The starting design was a 94-residue minibinder that lay with its second and third helices against an acyl carrier protein from Micromonosporaceae. All structures and outcomes here were computed rather than measured, with the binding verdicts resting on predicted interfaces.

Target: MTADAIPPTEDIQQWLTERVAHYLDRAIADIEPDVPLAEYGVDSVYVASVFGEAEERYGVRLEPATAWDHPTVEALSKHLHSLLVLPAAPAEVPVGRAPE

Starting binder: SRRRRLRRRLEEIREEMARELEEEFGRAPERIRHVVKFFLDVVESIIRAGPERRRRGIEFAFMLLRGARKDFPSFPDFVEERYPEALEILRELQ

This is the structural model for those sequences.
């Protein structure tokens, strides 16, 4: 990617909306981006499925707390985008320094 | 404290449970494998979380087991049969 080709949040949101609609067997237009997924009757099994797919598609790890900290398609897509633009390296990264 | 002891015991059980779940369900359909992995990640999160996130994680862990029973009961049945102590610890931490 070359590392420069991070998908915009809107593309992530469209993908997530499509997956949620798929699991619920609903039209994509029925999934509002700012409505908590629990209100659609999304159960925890569907959450686990969407999370597994997102981890594989975007190469990230999603902490389970993500499900309740970011409970809408809009919030989750912003969170995924933030993981792609932020370094996922170990917390301590020696940047630009010679070894001490 | 009693909570710290329970969390440590749960951590020991999780290590063994993860290996057995991989052996039992590692070749299952992808949807089942995702649920099993997510359950194990939830248990790990519970072990390390503060009280609020722990409570929510415990609720979610039981919702995963209940939800899985509808379509693939062998997973929750396996956990209940082989790891009842883990479930009891989760109830006590709740």
């Amino acid at each position: 990617m070359t590392a420069d080709a991070i998908p915009p949040t809107e593309d992530i949101q469209q993908w997530l909306t499509e997956r949620v609609a798929h699991y619920l067997d609903r039209a994509i237009a029925d999934i509002e981006p700012d409505v908590p997924l629990a209100e659609y009757g999304v159960d925890s099994v569907y959450v686990a499925s969407v999370f597994g797919e997102a981890e594989e598609r975007y190469g990230v790890r999603l902490e389970p707390a993500t499900a309740w900290d970011h409970p809408t398609v809009e919030a989750l897509s912003k969170h995924l985008h933030s993981l792609l633009v932020l370094p996922a390296a170990p917390a301590e990264v020696p940047v630009g320094r010679a070894p001490e | 404290s009693r909570r710290r002891r329970l969390r440590r015991r749960l951590e020991e059980i999780r290590e063994e449970m993860a290996r057995e779940l991989e052996e039992e369900f590692g070749r299952a359909p992808e949807r089942i494998r995702h649920v099993v992995k997510f359950f194990l990640d939830v248990v790990e999160s519970i072990i390390r979380a503060g009280p609020e996130r722990r409570r929510r994680g415990i609720e979610f862990a039981f919702m995963l087991l209940r939800g899985a029973r509808k379509d693939f009961p062998s997973f929750p049945d396996f956990v209940e049969e082989r790891y009842p102590e883990a479930l009891e610890i989760l109830r006590e931490l709740q």

On helix 2, binder F38 rested against target A48, F51 and P64, while H34 and K37 reached the target's acidic E56 and E55. On helix 3, binder F60 touched target S44, V47 and W68, with M63 and L64 also meeting S44. Every mutation below was made in the binder, and each mutant was compared with the running best.

## Mutant 1: F38Y

F38Y was predicted to bind worse. The helix 2 tyrosine kept phenylalanine's contacts with target A48, F51 and P64, adding V47 and a hydrogen bond to the P64 backbone. That bond may not have repaid the cost of burying a hydroxyl in a nonpolar patch.

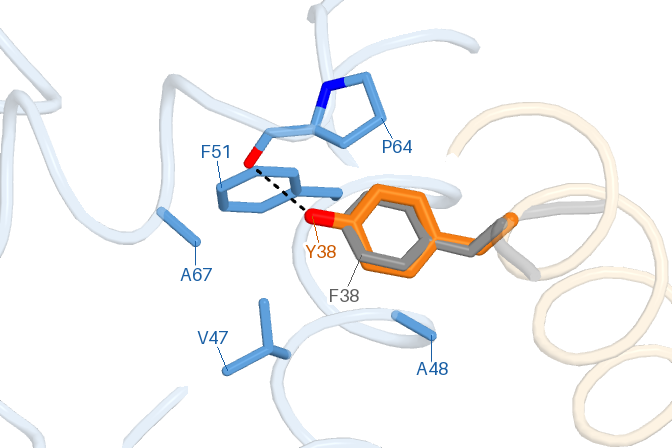
F38Y near target V47, A48, F51 and P64, with the old side chain gray, the new one orange and target residues blue. These views use one predicted model apiece and draw its polar contacts as dashes; the description keeps to bonds found in a majority of the models.

## Mutant 2: L64F

With L64F, predicted affinity decreased sharply. Leucine on helix 3 had sat against target S44 and formed a backbone hydrogen bond with it. The mutant could not be placed reliably on the target, perhaps because the ring was too bulky.

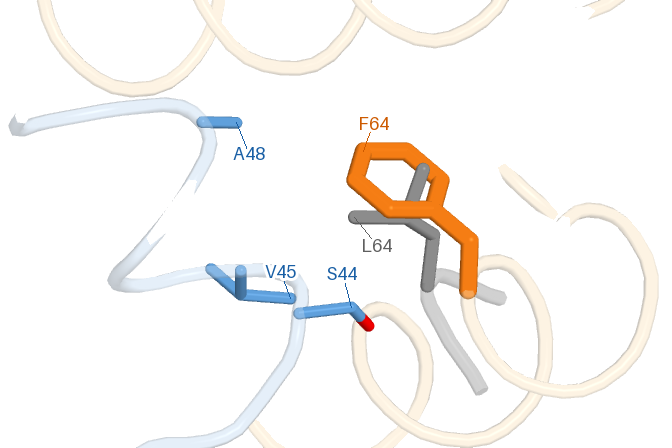
L64F with target S44, V45 and A48.

## Mutant 3: D41R

D41R outperformed the starting design in silico and became the running best. Aspartate on helix 2 had put a negative charge near target E55. Arginine formed a salt bridge there, hydrogen-bonded to the L62 backbone and lay along R61 and P64. These gains apparently outweighed its like charge with R61 in this design.

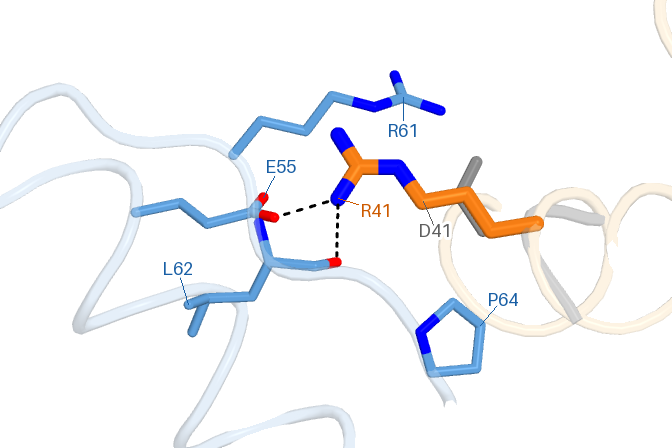
D41R with target E55, R61, L62 and P64.

## Mutant 4: F38L

Predicted binding was reduced by F38L. Leucine touched target V47, A48 and P64 but lost phenylalanine's contact with F51. Together with the tyrosine result, this suggested a patch suited to a large, wholly nonpolar ring.

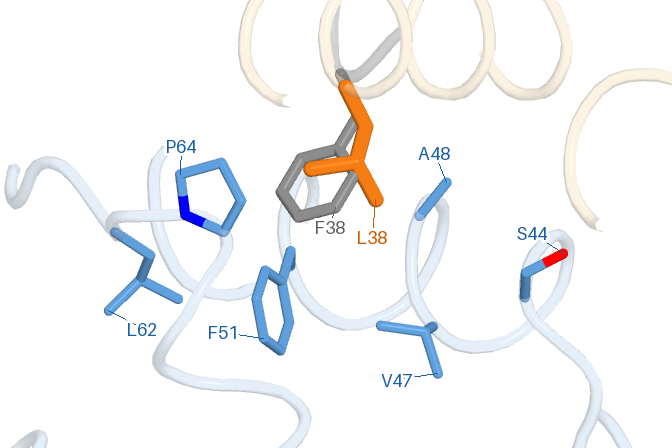
F38L among target V47, A48, F51 and P64.

## Mutant 5: K37A

K37A underperformed in silico. The helix 2 lysine had formed a salt bridge with target E55, whereas alanine made no lasting contact. Losing that charge pair was the likely cost, even with binder R41 available to the same glutamate.

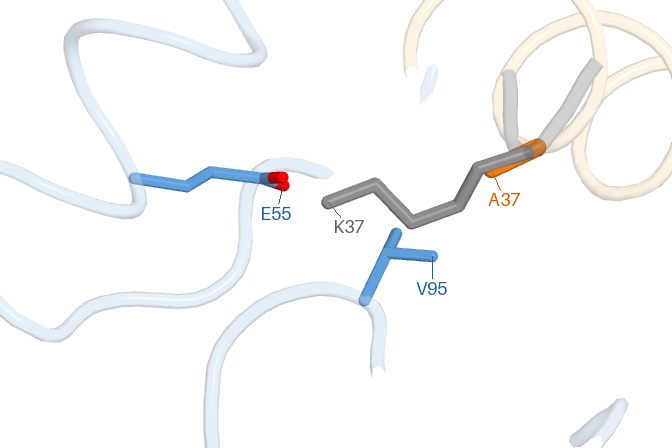
K37A with target E55 and V95.

## Mutant 6: H34R

H34R was predicted to bind much worse. Histidine on helix 2 had nestled against target G52 and E56. Arginine touched G52 and E53 and formed a salt bridge with E56, but binder K37 lost its bridge to E55. The longer side chain may have disturbed that pairing, and a new contact between binder F60 and target A67 did not compensate.

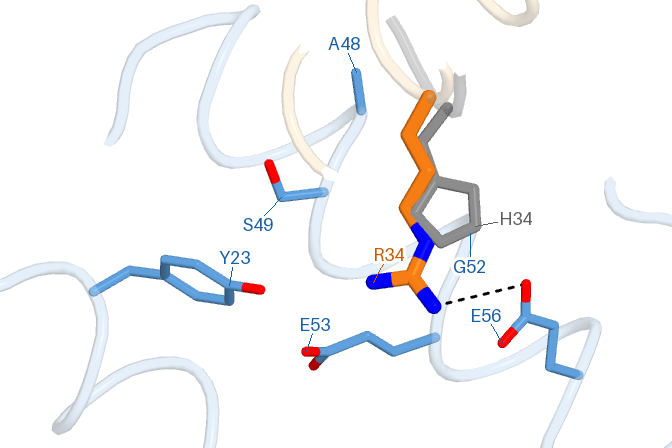
H34R with target G52, E53 and E56.

## Mutant 7: F38M and L64A

Predicted affinity decreased when F38M and L64A were made together. Methionine kept the contacts with target A48, F51 and P64, but alanine only grazed S44 and V45, and the backbone hydrogen bonds from binder positions 63 and 64 to S44 disappeared. Binder H34 and V35 picked up target S49 and V45, respectively. Either mutation, or both, could have caused the decline.

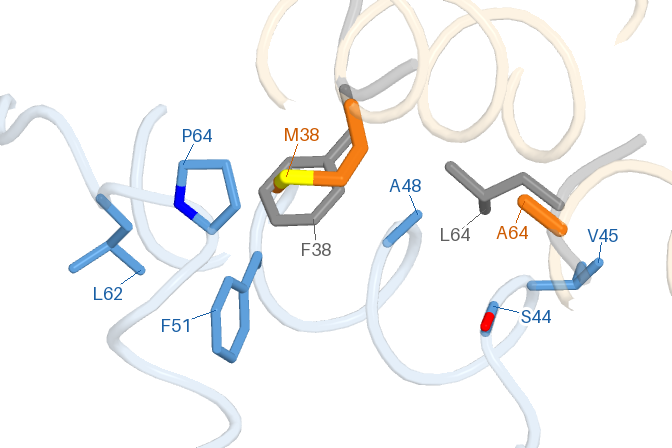
F38M and L64A with target S44, V45, A48, F51 and P64.

## Mutant 8: V35L

V35L left predicted binding essentially unchanged. Both side chains at this helix 2 position merely brushed target V45 and A48, so the extra carbon seemed to add little. Valine stayed.

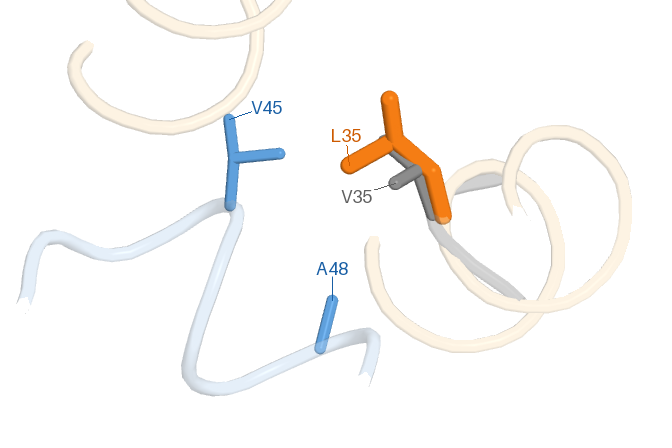
V35L beside target V45 and A48.

## Mutant 9: A68Q

A68Q underperformed by a wide margin in silico. The helix 3 alanine had only skimmed target V45, and the mutant gave no trustworthy bound arrangement. So light a contact did not explain the drop, though a larger, polar side chain may have lacked room.

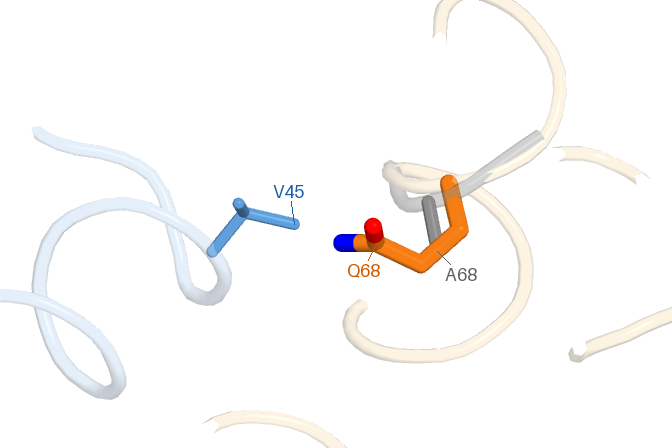
A68Q laid onto the earlier design's pose, beside target V45.

## Mutant 10: V42I

Predicted binding improved with V42I, which joined the running best. Valine and isoleucine on helix 2 both leaned on target P64, so no new partner accounted for the gain. The extra carbon may have fitted more snugly against the proline ring.

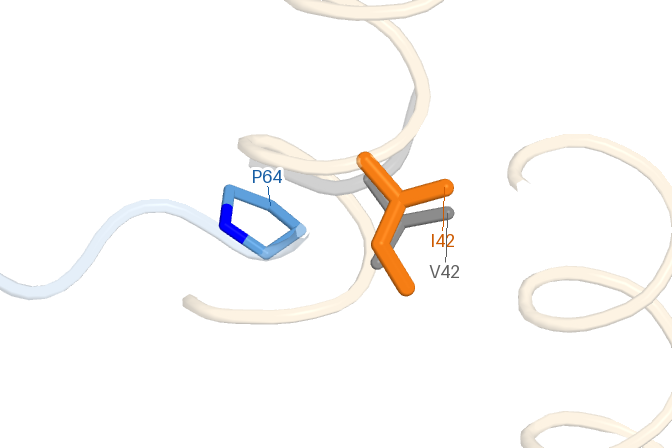
V42I against target P64.

## Mutant 11: M63E

M63E was predicted to bind better and was carried forward. Methionine on helix 3 had engaged target S44 through a backbone hydrogen bond. Glutamate both hydrogen-bonded to that serine and rested against it, while binder F60 gained target P64. A polar side chain plausibly suited the serine's surroundings better.

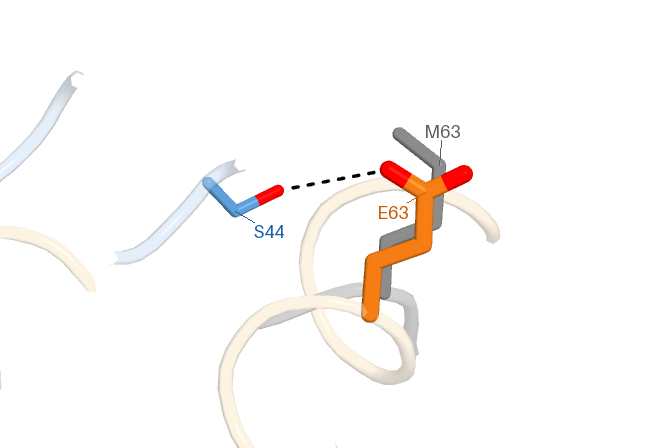
M63E beside target S44.

## Mutant 12: R31K

R31K made no appreciable difference to predicted affinity. This helix 2 swap preserved the positive charge, and both residues had only a glancing contact with target S49. Arginine was retained.

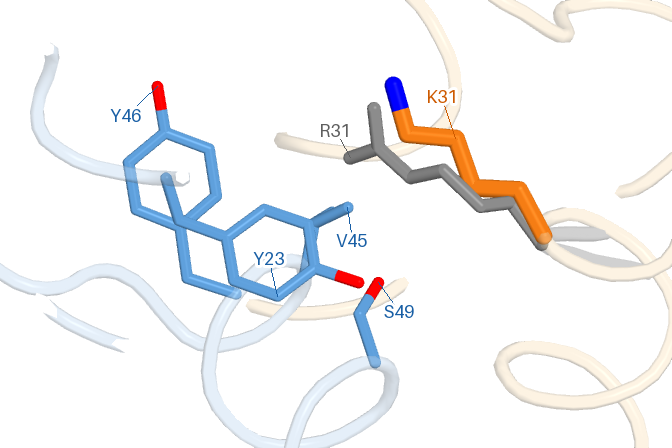
R31K with target Y23, V45, Y46 and S49.

## Mutant 13: R41D

R41D, undoing the earlier mutation, performed about as well as the running best in silico. Aspartate still touched target P64, but it faced E55 with a like charge and lost arginine's contacts with R61 and L62. Binder E44 also lost its salt bridge to target R61.

The contacts did not explain the tie. With I42 and E63 present, the interface may have depended less on this position. R41 stayed, although its benefit appeared to depend on context.

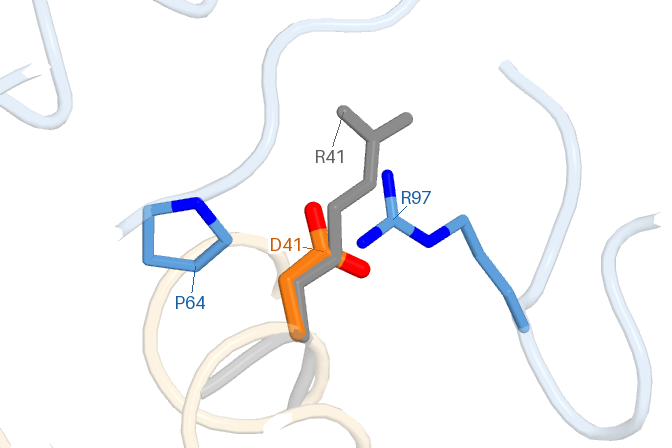
R41D with target P64 and R97, the old binder laid onto the new pose.

## Mutant 14: R53L

Predicted binding held steady with R53L, which was not kept. The helix 3 position traded a salt bridge to target D69 for a nonpolar contact with W68, and binder H34 gained contact with target E56. The gains and loss may have offset each other.

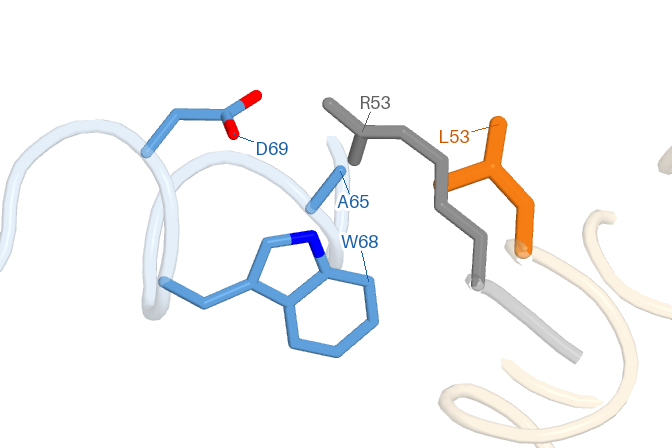
R53L with target A65, W68 and D69.

## Mutant 15: G67D and D71H

G67D with D71H increased predicted affinity, and both entered the running best. On helix 3, G67 had scarcely reached target V45, and D71 had no persistent partner. The new D67 hydrogen-bonded to the side chain and backbone of target S44, despite lying against the like-charged D43. H71 hydrogen-bonded to D43 and settled against V45 and Y46.

Binder R31, V35 and F72 also closed on target V45, while F60 let go of S44 and V47. Fuller coverage of target residues 43 to 46 probably helped, but neither mutation was tested alone.

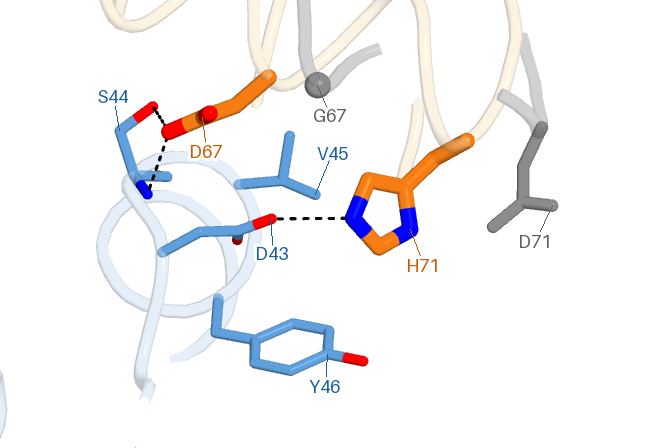
G67D and D71H with target D43, S44, V45 and Y46.

## Mutant 16: R56W

R56W neither raised nor lowered predicted affinity noticeably. Arginine on helix 3 already lay against target W68, and tryptophan did the same, apparently offering no more than arginine's long, flat-tipped side chain. R56 remained.

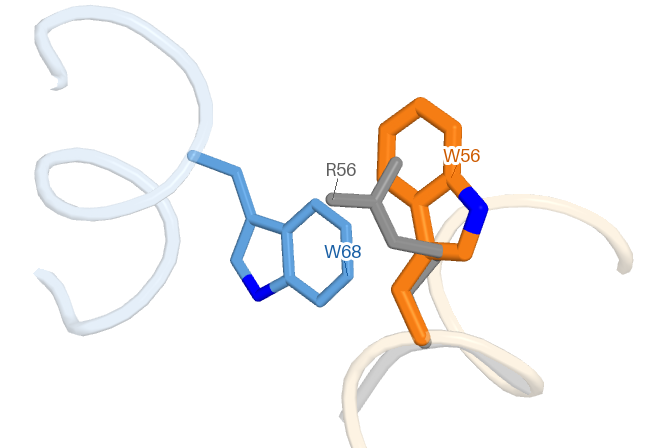
R56W against target W68.

## Mutant 17: E30H

With E30H, predicted binding was unchanged. Glutamate on helix 2 had been close to the like-charged target E56, while histidine found no regular partner. Any repulsion was probably weak, and the mutation was dropped.

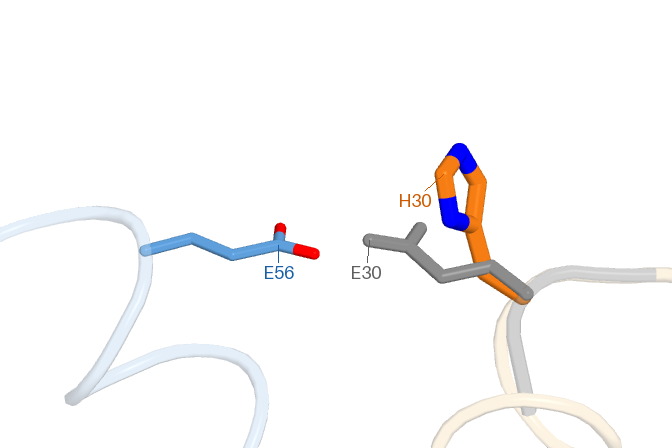
E30H near target E56.

## Mutant 18: E30R

E30R matched the running best in silico and did not replace it. Arginine turned the like-charge pairing with target E56 into a salt bridge, while binder R31 lost target V45. Since negative, largely neutral and positive residues fared alike, charge here seemed to matter little.

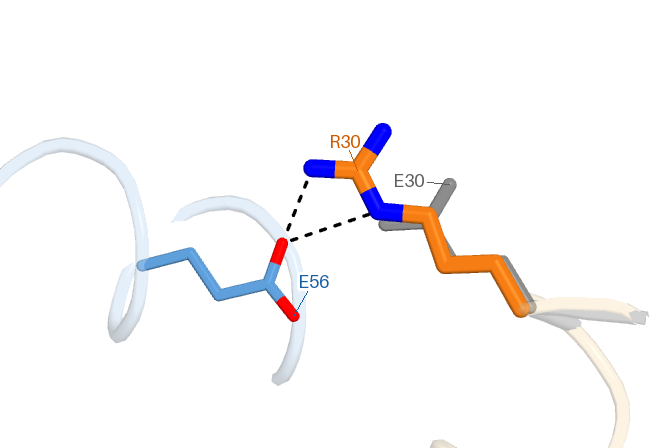
E30R near target E56.

## Mutant 19: L64T

L64T was predicted to bind about equally well, so leucine stayed. Leucine had contacted target S44 and V45, whereas threonine only brushed S44, and binder E63 also drew back from that serine. Position 64 seemed to tolerate a smaller residue, possibly because D67 and H71 now secured the region.

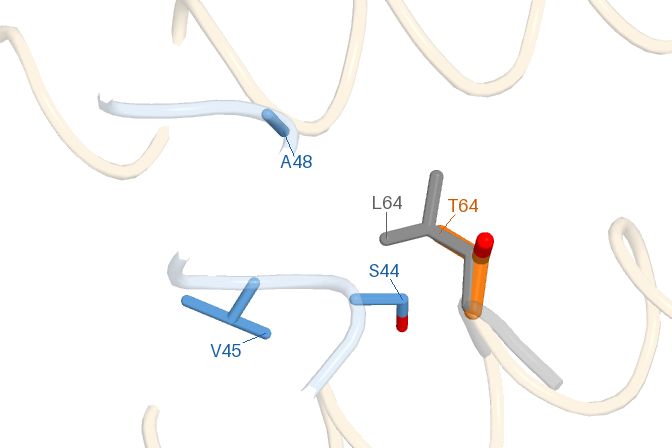
L64T with target S44, V45 and A48.

## The final design

The best design overall was mutant 15, carrying D41R, V42I, M63E, G67D and D71H. It had a confidently modelled interface and was predicted to bind far better than the start.

Final binder: SRRRRLRRRLEEIREEMARELEEEFGRAPERIRHVVKFFLRIVESIIRAGPERRRRGIEFAFELLRDARKHFPSFPDFVEERYPEALEILRELQ

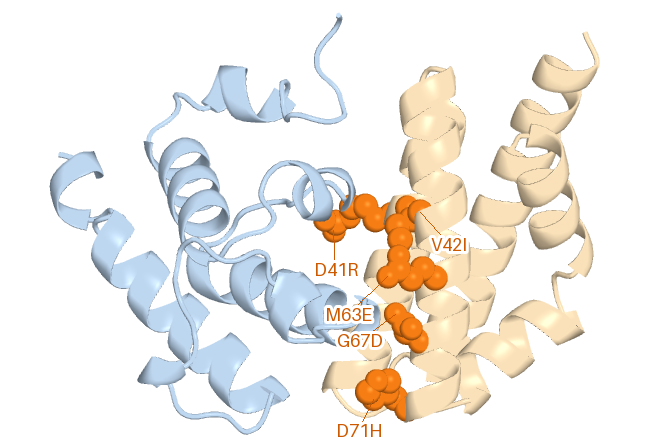
The final complex, with the target pale blue, the binder pale orange and side chains that differ from the start as orange spheres.

## What the target wanted

Against the target's nonpolar patch of V47, A48, F51 and P64, the predictions favored phenylalanine at binder position 38, with isoleucine at 42 beside the proline. Along the acidic E55 and E56, they favored lysine at 37 and histidine at 34. Arginine at 41 helped early but was later dispensable.

Around target D43 to Y46, they favored side chains able to hydrogen-bond: glutamate at binder position 63, and aspartate at 67 together with histidine at 71. Binder F60 covered target W68 throughout but was never varied, while positions 30, 31, 35, 53 and 56 tolerated the swaps tried.

The predictions argued most strongly against larger residues at binder positions 34, 64 and 68, namely arginine, phenylalanine and glutamine. They also disfavored tyrosine or leucine at 38 and removal of the lysine at 37. A new salt bridge or hydrogen bond did not by itself ensure better predicted binding.